Designing a minibinder for an ArsR family regulator

The target is an ArsR family transcriptional regulator from Peptoniphilus.

Target sequence: MDLEKIKEEVDKFTRDEKVLNHLSGIFKVLADPTRLRIIYTLSMGELCVTDISETLEMTQSSISHQLAILKSRDLIKVRKVGRKSYYSLDDDHVLSLFEGGYEHASHKH

Starting binder sequence: PPGPPTVKERVLATLEARRQSILRQLAENAAAAERDRGSARLRRAHYEREDALKTALAAVTVTQDAIEEIKESDEAHILRVFRDYLAQ

Folding the sequences together gives this model.
């Protein structure tokens, strides 16, 4: 691939500001150990706030705050059953991003 | 006539009013972003405002869902969740 083709592709990527900003926001949200623990937890199944709170030994208010941050980037989704709200990973690639980072971190010593 | 609104009903109504206000601000910001699409500086400003509003929207909706799960009689728990939301 020559340099002129590279410049063209980079310009297309850069001009897609909504995607670039959203991609940046996803990594910013993932750069937090508590949110990584929540993502890992939800990768194994759908859970309500009470179950996540118990699993991670955190208050429900703290979990709700973290879930709001994840939800704002479309990283999780909610399914309502009566008065219960069940959370799960929303983006099919969220698990892939986590697993890639986890594997890299584990094998870098 | 029905009795006075419960704590749960009052808190959920307050949160719903906030949700509607945020949705209006998102619509206003989207209209402003379209008017200003020719300026890189203004496009960034409108993106940052949109991002903040979406975060606020998610916070209110997660809080509404959490409060809906709490028994109406457990008023202390409802008020604690609402207080913690306001402190954010």
């Amino acid at each position: 691939m020559d340099l002129e083709k590279i410049k063209e592709e980079v310009d297309k990527f850069t001009r897609d500001e909504k995607v670039l900003n959203h991609l940046s926001g996803i990594f910013k949200v993932l750069a937090d150990p508590t949110r990584l623990r929540i993502i890992y937890t939800l990768s194994m199944g759908e859970l309500c706030v009470t179950d996540i709170s118990e699993t991670l030994e955190m208050t429900q208010s703290s979990i709700s705050h973290q879930l709001a941050i994840l939800k704002s980037r479309d990283l999780i989704k909610v399914r309502k059953v009566g008065r219960k709200s069940y959370y799960s990973l929303d983006d099919d690639h969220v698990l892939s991003l986590f697993e890639g980072g986890y594997e890299h971190a584990s094998h870098k010593h | 006539p029905p009795g006075p609104p419960t704590v749960k009903e009052r808190v959920l109504a307050t949160l719903e009013a906030r949700r509607q206000s945020i949705l209006r601000q998102l619509a206003e910001n989207a209209a402003a972003a379209e008017r200003d699409r020719g300026s890189a500086r203004l496009r960034r400003a409108h993106y940052e405002r949109e991002d903040a509003l979406k975060t606020a929207l998610a916070a209110v909706t997660v809080t509404q869902d959490a409060i809906e799960e709490i028994k109406e009689s457990d008023e202390a728990h409802i008020l604690r969740v609402f207080r913690d939301y306001l402190a954010q």

Every structure and binding outcome here comes from prediction, and none has been measured.

1. What do Y47L and A56R, both in the binder's second helix, do to binding? They strengthen predicted binding. Y47 lies against target N21 and hydrogen-bonds to its backbone, whereas L47 rests on target E17 and K18. Binder E50 gains a salt bridge with target K18, and binder D51 a hydrogen bond to target N21. R56, like the alanine it replaces, makes no lasting contact. Removing the ring may let neighboring side chains settle in, though neither edit is tested alone. This design becomes the template, the running best on which the next round builds.

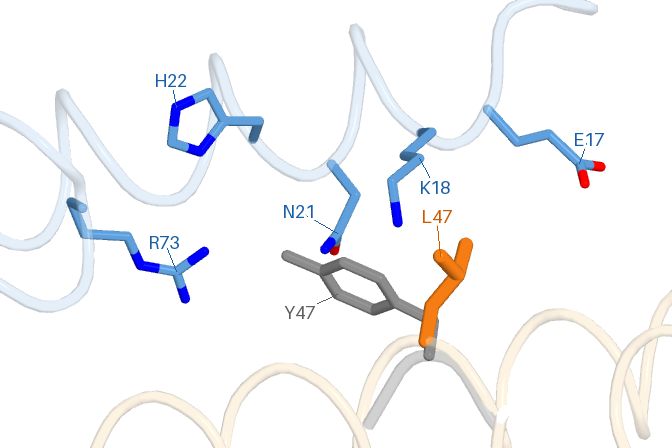
Y47L near target E17, K18, N21 and R73, with the old side chain gray, the new one orange and target residues blue. In every panel, a dashed line is a polar contact in that particular model; the text goes by what most predictions agree on, which may be fewer bonds.

2. Does A59P make this binder stickier to the target? No, it is predicted to be far less sticky, and the template stands. A59 only grazes target A68, yet with proline the binder has no reliable placement on the target. Proline lacks the backbone hydrogen a helix needs, so it probably distorts the second helix, which carries most of the interface.

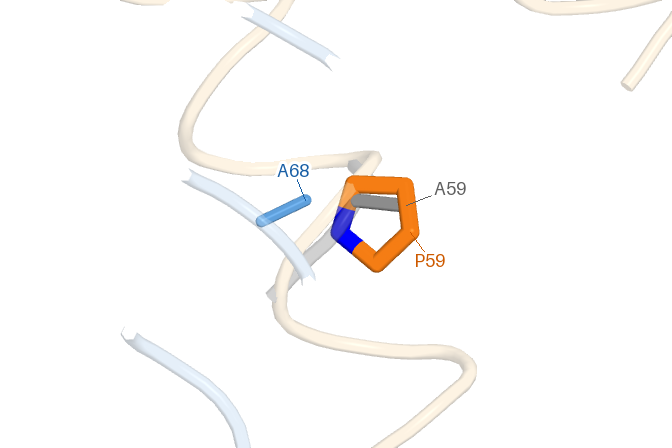
A59P beside target A68.

3. What would you expect if D65V were applied to the binder? Expect much weaker binding, so D65 stays. This second-helix aspartate forms a salt bridge with target K80 and sits against target S85. With valine, no convincing complex emerges. The lost charge pair is a likely cause, although valine's poor fit to helices may contribute.

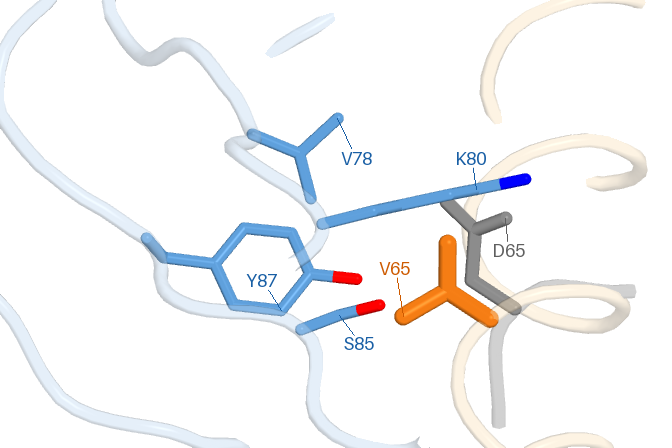
D65V with target V78, K80, S85 and Y87.

4. What does R43K do to binding? It weakens modelled binding and is dropped. R43, on the second helix, forms a salt bridge with target E17, which K43 scarcely reaches. Both are positive, so the difference may lie in arginine's longer reach and broader charged group.

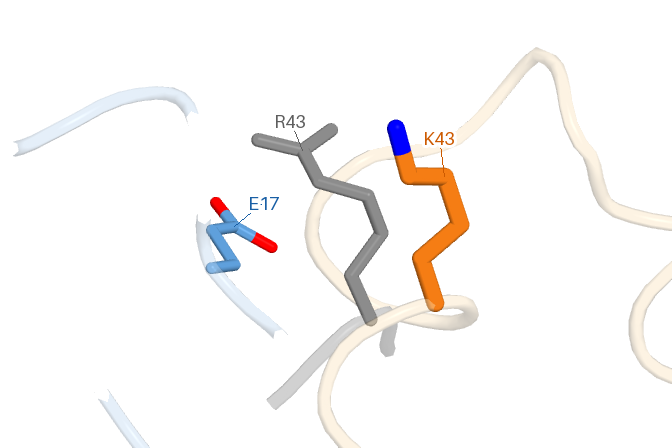
R43K beside target E17.

5. Does T55L make the binder stickier? Yes, far stickier in the prediction, and the edit joins the template. T55, midway along the second helix, only brushes target S72, while L55 nestles against both I69 and S72 on a target helix. The longer, nonpolar side chain probably buries a hydrophobic patch that threonine leaves uncovered, and leucine also suits a helix better.

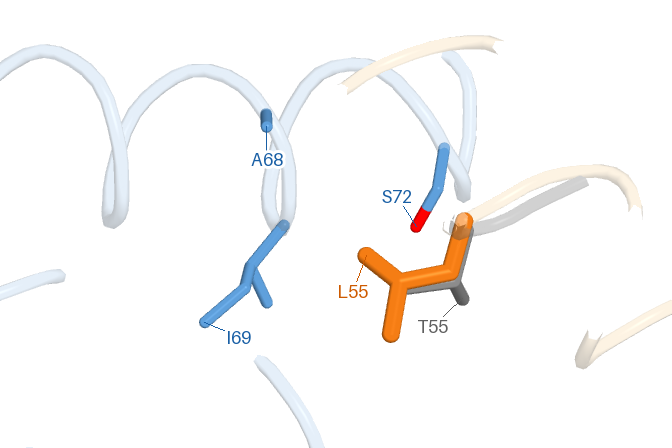
T55L with target A68, I69 and S72.

6. What would you expect from R43K and L47F together? Expect weaker binding, so neither is kept. K43 holds the salt bridge with target E17 this time. L47 in the template lies across target E17, K18 and N21, but F47 meets only E17. A rigid ring may fit this polar surface poorly, but R43K is already unfavorable alone, so phenylalanine's share is uncertain.

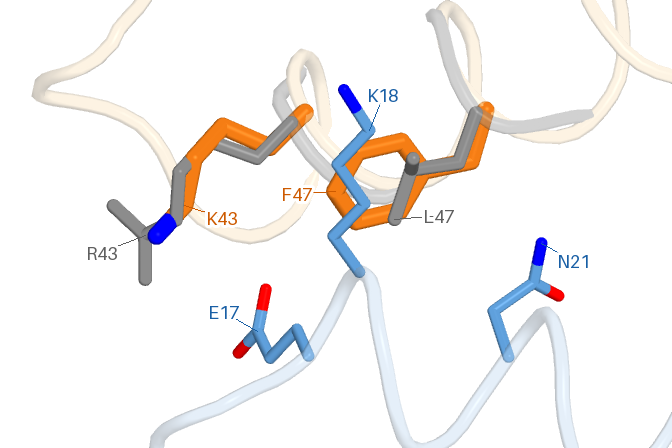
L47F and R43K with target E17, K18 and N21.

7. What does T61E do to binding? It strengthens computed binding and is carried forward. T61, on the second helix, hardly meets target K71, whereas E61 forms a salt bridge with it. Glutamate appears to supply both the length and the negative charge needed to engage this lysine.

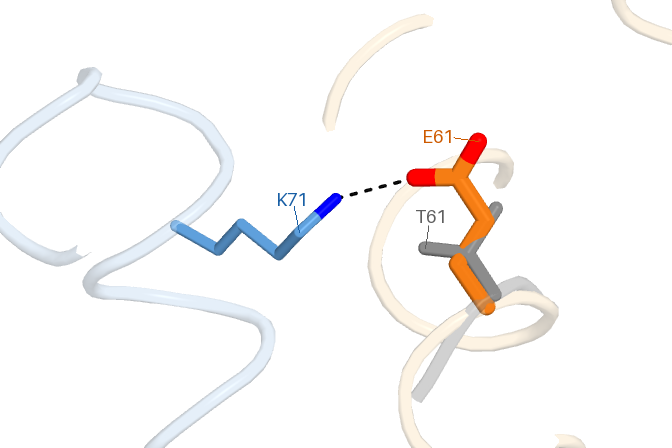
T61E beside target K71.

8. Does E69Y make the binder stickier? No, it is modelled as less sticky, and the template keeps E69. At the end of the second helix, both side chains lean on target K84, and the hydrogen bond to the backbone of target S85 survives. Y69 adds contact with target C48, binder D65 hydrogen-bonds to target S85, and binder E68 meets target R83. These additions apparently cannot repay the loss of negative charge near target R83 and K84.

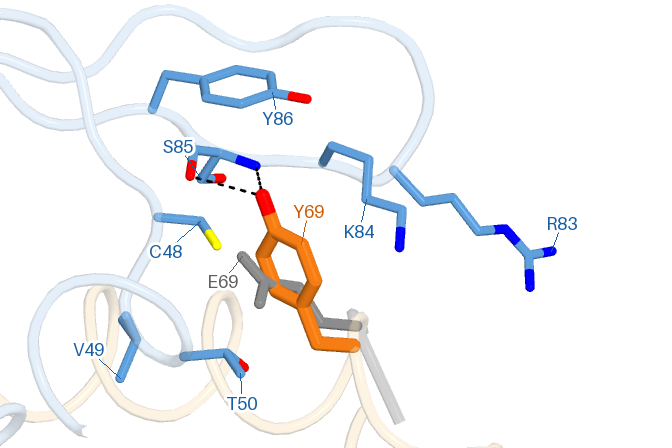
E69Y with target residues including C48, R83, K84 and S85.

9. What would you expect if E69D were applied instead? Expect roughly unchanged binding, which leaves the template as it is. The shorter D69 gives up the hydrogen bond to the backbone of target S85, but lies against target R83 and K84 and forms a salt bridge with the latter. This suggests that the negative charge matters more than its exact placement.

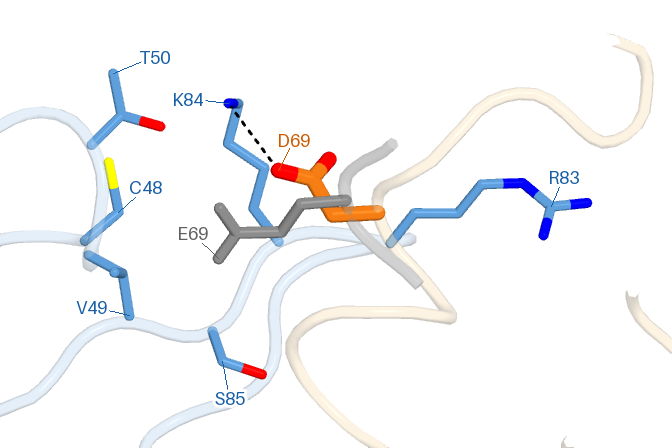
E69D with target residues including R83, K84 and S85.

10. What does A66V do to binding? It strengthens predicted binding and enters the template. A66, on the second helix, only skims target S64. V66 fits against target V49 and Q60, and neighboring binder D65 now rests on target Y87. Valine's extra methyl groups plausibly fill a small space that alanine leaves open.

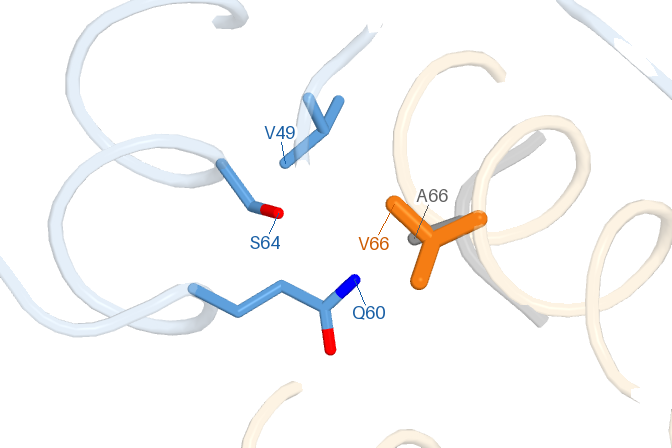
A66V with target V49, Q60 and S64.

11. Do I70K and H77E make the binder stickier? No, it is predicted to be about equally sticky, and neither edit is kept. In the loop after the second helix, I70 just brushes target R83, while K70 makes a backbone hydrogen bond to it. In the third helix, H77 hydrogen-bonds to target Q60, while E77 finds no lasting partner. The gain and loss may cancel, or both may be minor.

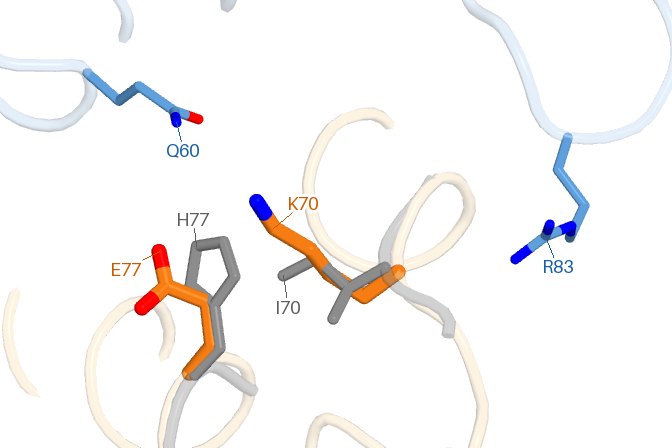
I70K and H77E with target Q60 and R83.

12. What would you expect from L55F and A58E together? Expect much weaker binding, so the template stands. F55 keeps leucine's contact with target I69 but trades target S72 for H65 and A68. E58 keeps alanine's contacts with target A68, K71 and S72 and adds a salt bridge to K71. Farther along the helix, binder V62 and D65 both lose target Y87. The larger side chains may lever the helix out of its seat, though the cost cannot be assigned to either one.

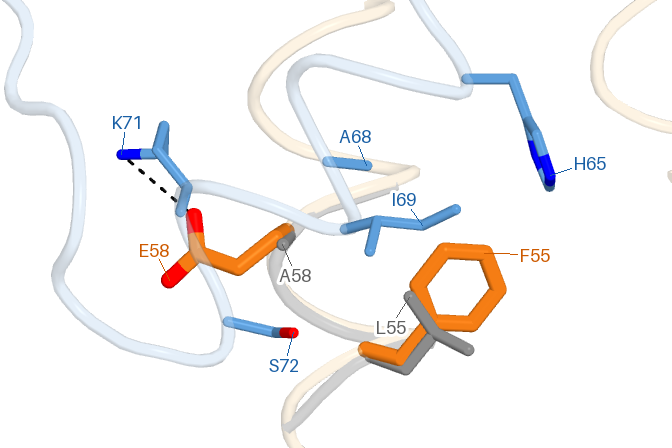
A58E and L55F with target H65, A68, I69, K71 and S72.

13. What does L47N do to binding? Nothing notable; modelled binding holds steady, and L47 stays. N47 gives up leucine's contacts with target E17 and K18 and only grazes target N21, while binder L55 picks up target A68. Leucine's packing therefore seems dispensable, and any benefit at this position in the first round may come from removing tyrosine's bulk.

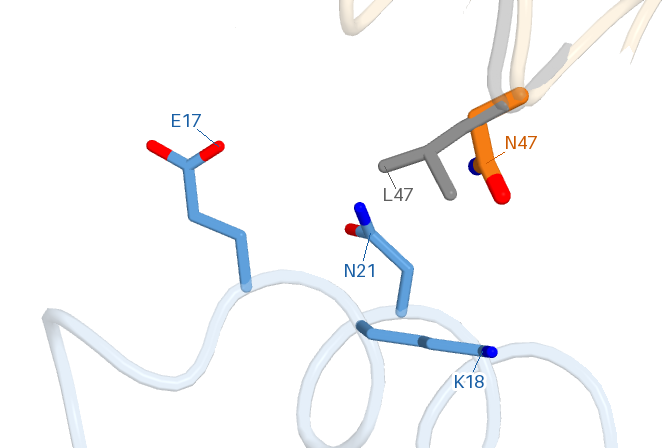
L47N with target E17, K18 and N21.

14. Does A76D make the binder stickier? No, it is computed to be about equally sticky, and the edit is set aside. Neither alanine nor aspartate at this third-helix position keeps contact with the target, so the new charge presumably has nothing there to attract or repel.

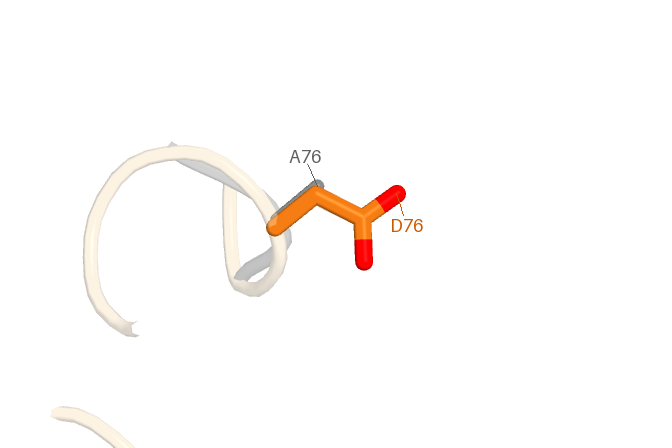
A76D, with no target residue close enough to be drawn.

15. What would you expect if I22T were applied? Expect roughly unchanged binding, so the template keeps I22. This position lies in the first helix, and neither side chain engages the target. Binder L55 gains contact with target A68, with no evident benefit.

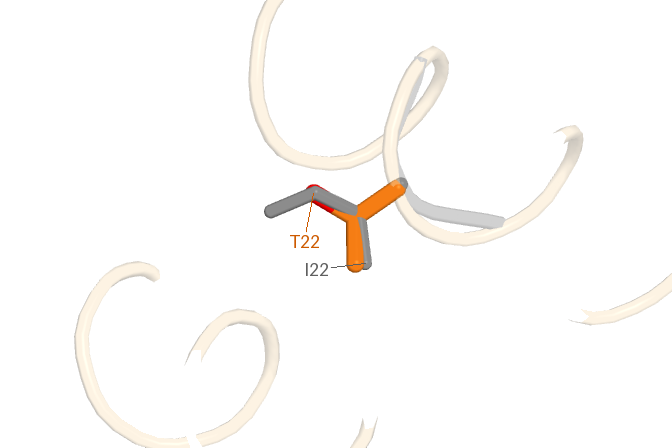
I22T, with no target residue near enough to show.

16. What does E69K do to binding? It greatly weakens predicted binding and is dropped. K69 loses glutamate's hold on target K84 and the backbone of target S85, and only skims target C48, T50 and R83. Binder D65 also slips off target Y87. Repulsion from target R83 and K84 would fit the whole series here: acids fare best, neutral tyrosine worse and positive lysine worst.

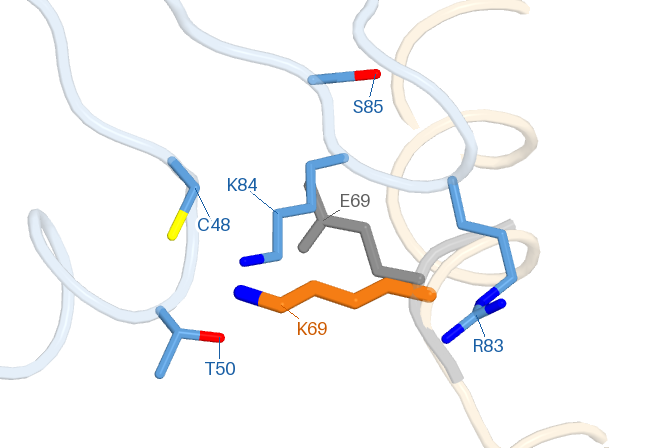
E69K with target C48, T50, R83, K84 and S85.

17. Does R43V make the binder stickier? No, it is about equally sticky in the prediction, and R43 stays. V43 has no lasting target contact, but neighboring binder R44 takes over the salt bridge with target E17. An arginine from either position may therefore suffice. No such handover appears with R43K, which could explain why that milder edit fares worse.

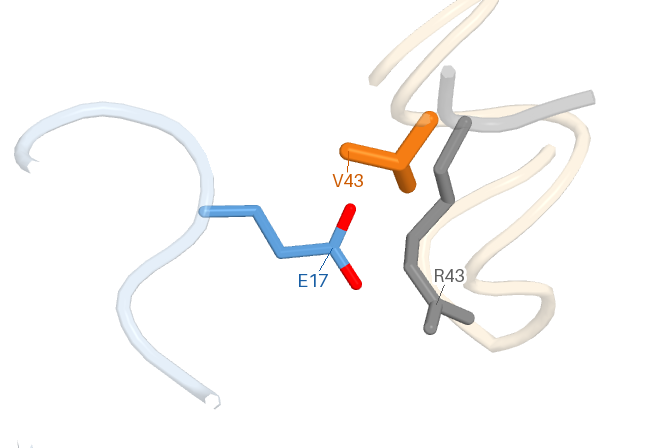
R43V beside target E17.

The best design overall is the template from round 10, carrying Y47L, T55L, A56R, T61E and A66V. It is predicted to bind far better than the starting binder, with a confidently modelled interface.

Final binder sequence: PPGPPTVKERVLATLEARRQSILRQLAENAAAAERDRGSARLRRAHLEREDALKLRLAAVEVTQDVIEEIKESDEAHILRVFRDYLAQ

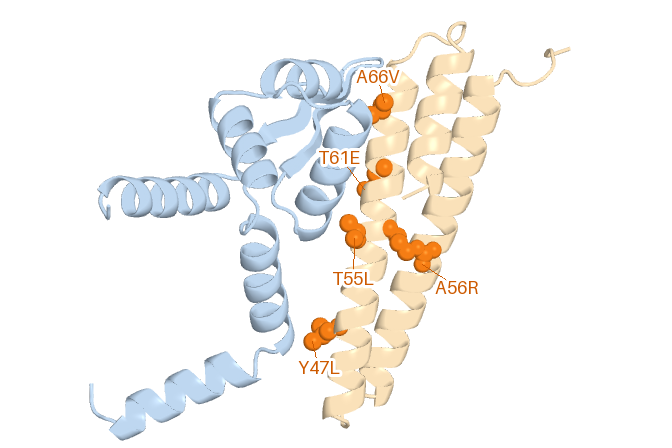
The whole final complex, with the target pale blue, the binder pale orange and the side chains that differ from the start as orange spheres.

The predictions favor a binder whose second helix lays nonpolar side chains of well-matched size against the target. Binder L55 covers target I69 and S72, and the small A58 sits against target A68, K71 and S72. Binder V62, never edited, meets target S64, L67, A68 and Y87, while V66 reaches target V49 and Q60.

Around this strip, they favor acids facing the target's positive residues: binder E61 at target K71, binder D65 at target K80, and glutamate or aspartate at binder position 69 beside target K84. Binder E50 and D51 likewise pair with target K18 and R73, though neither is tested. Target E17 seems best served by an arginine at binder position 43 or 44, and binder position 47 accepts leucine or asparagine.

The predictions disfavor proline within the second helix, valine in place of binder D65, lysine at 43, and loss or reversal of the charge at 69. Aromatic rings at 47 and added bulk at 55 and 58 also look unfavorable, though that evidence comes only from paired edits. The edits at binder positions 22 and 76, away from the target, make little predicted difference.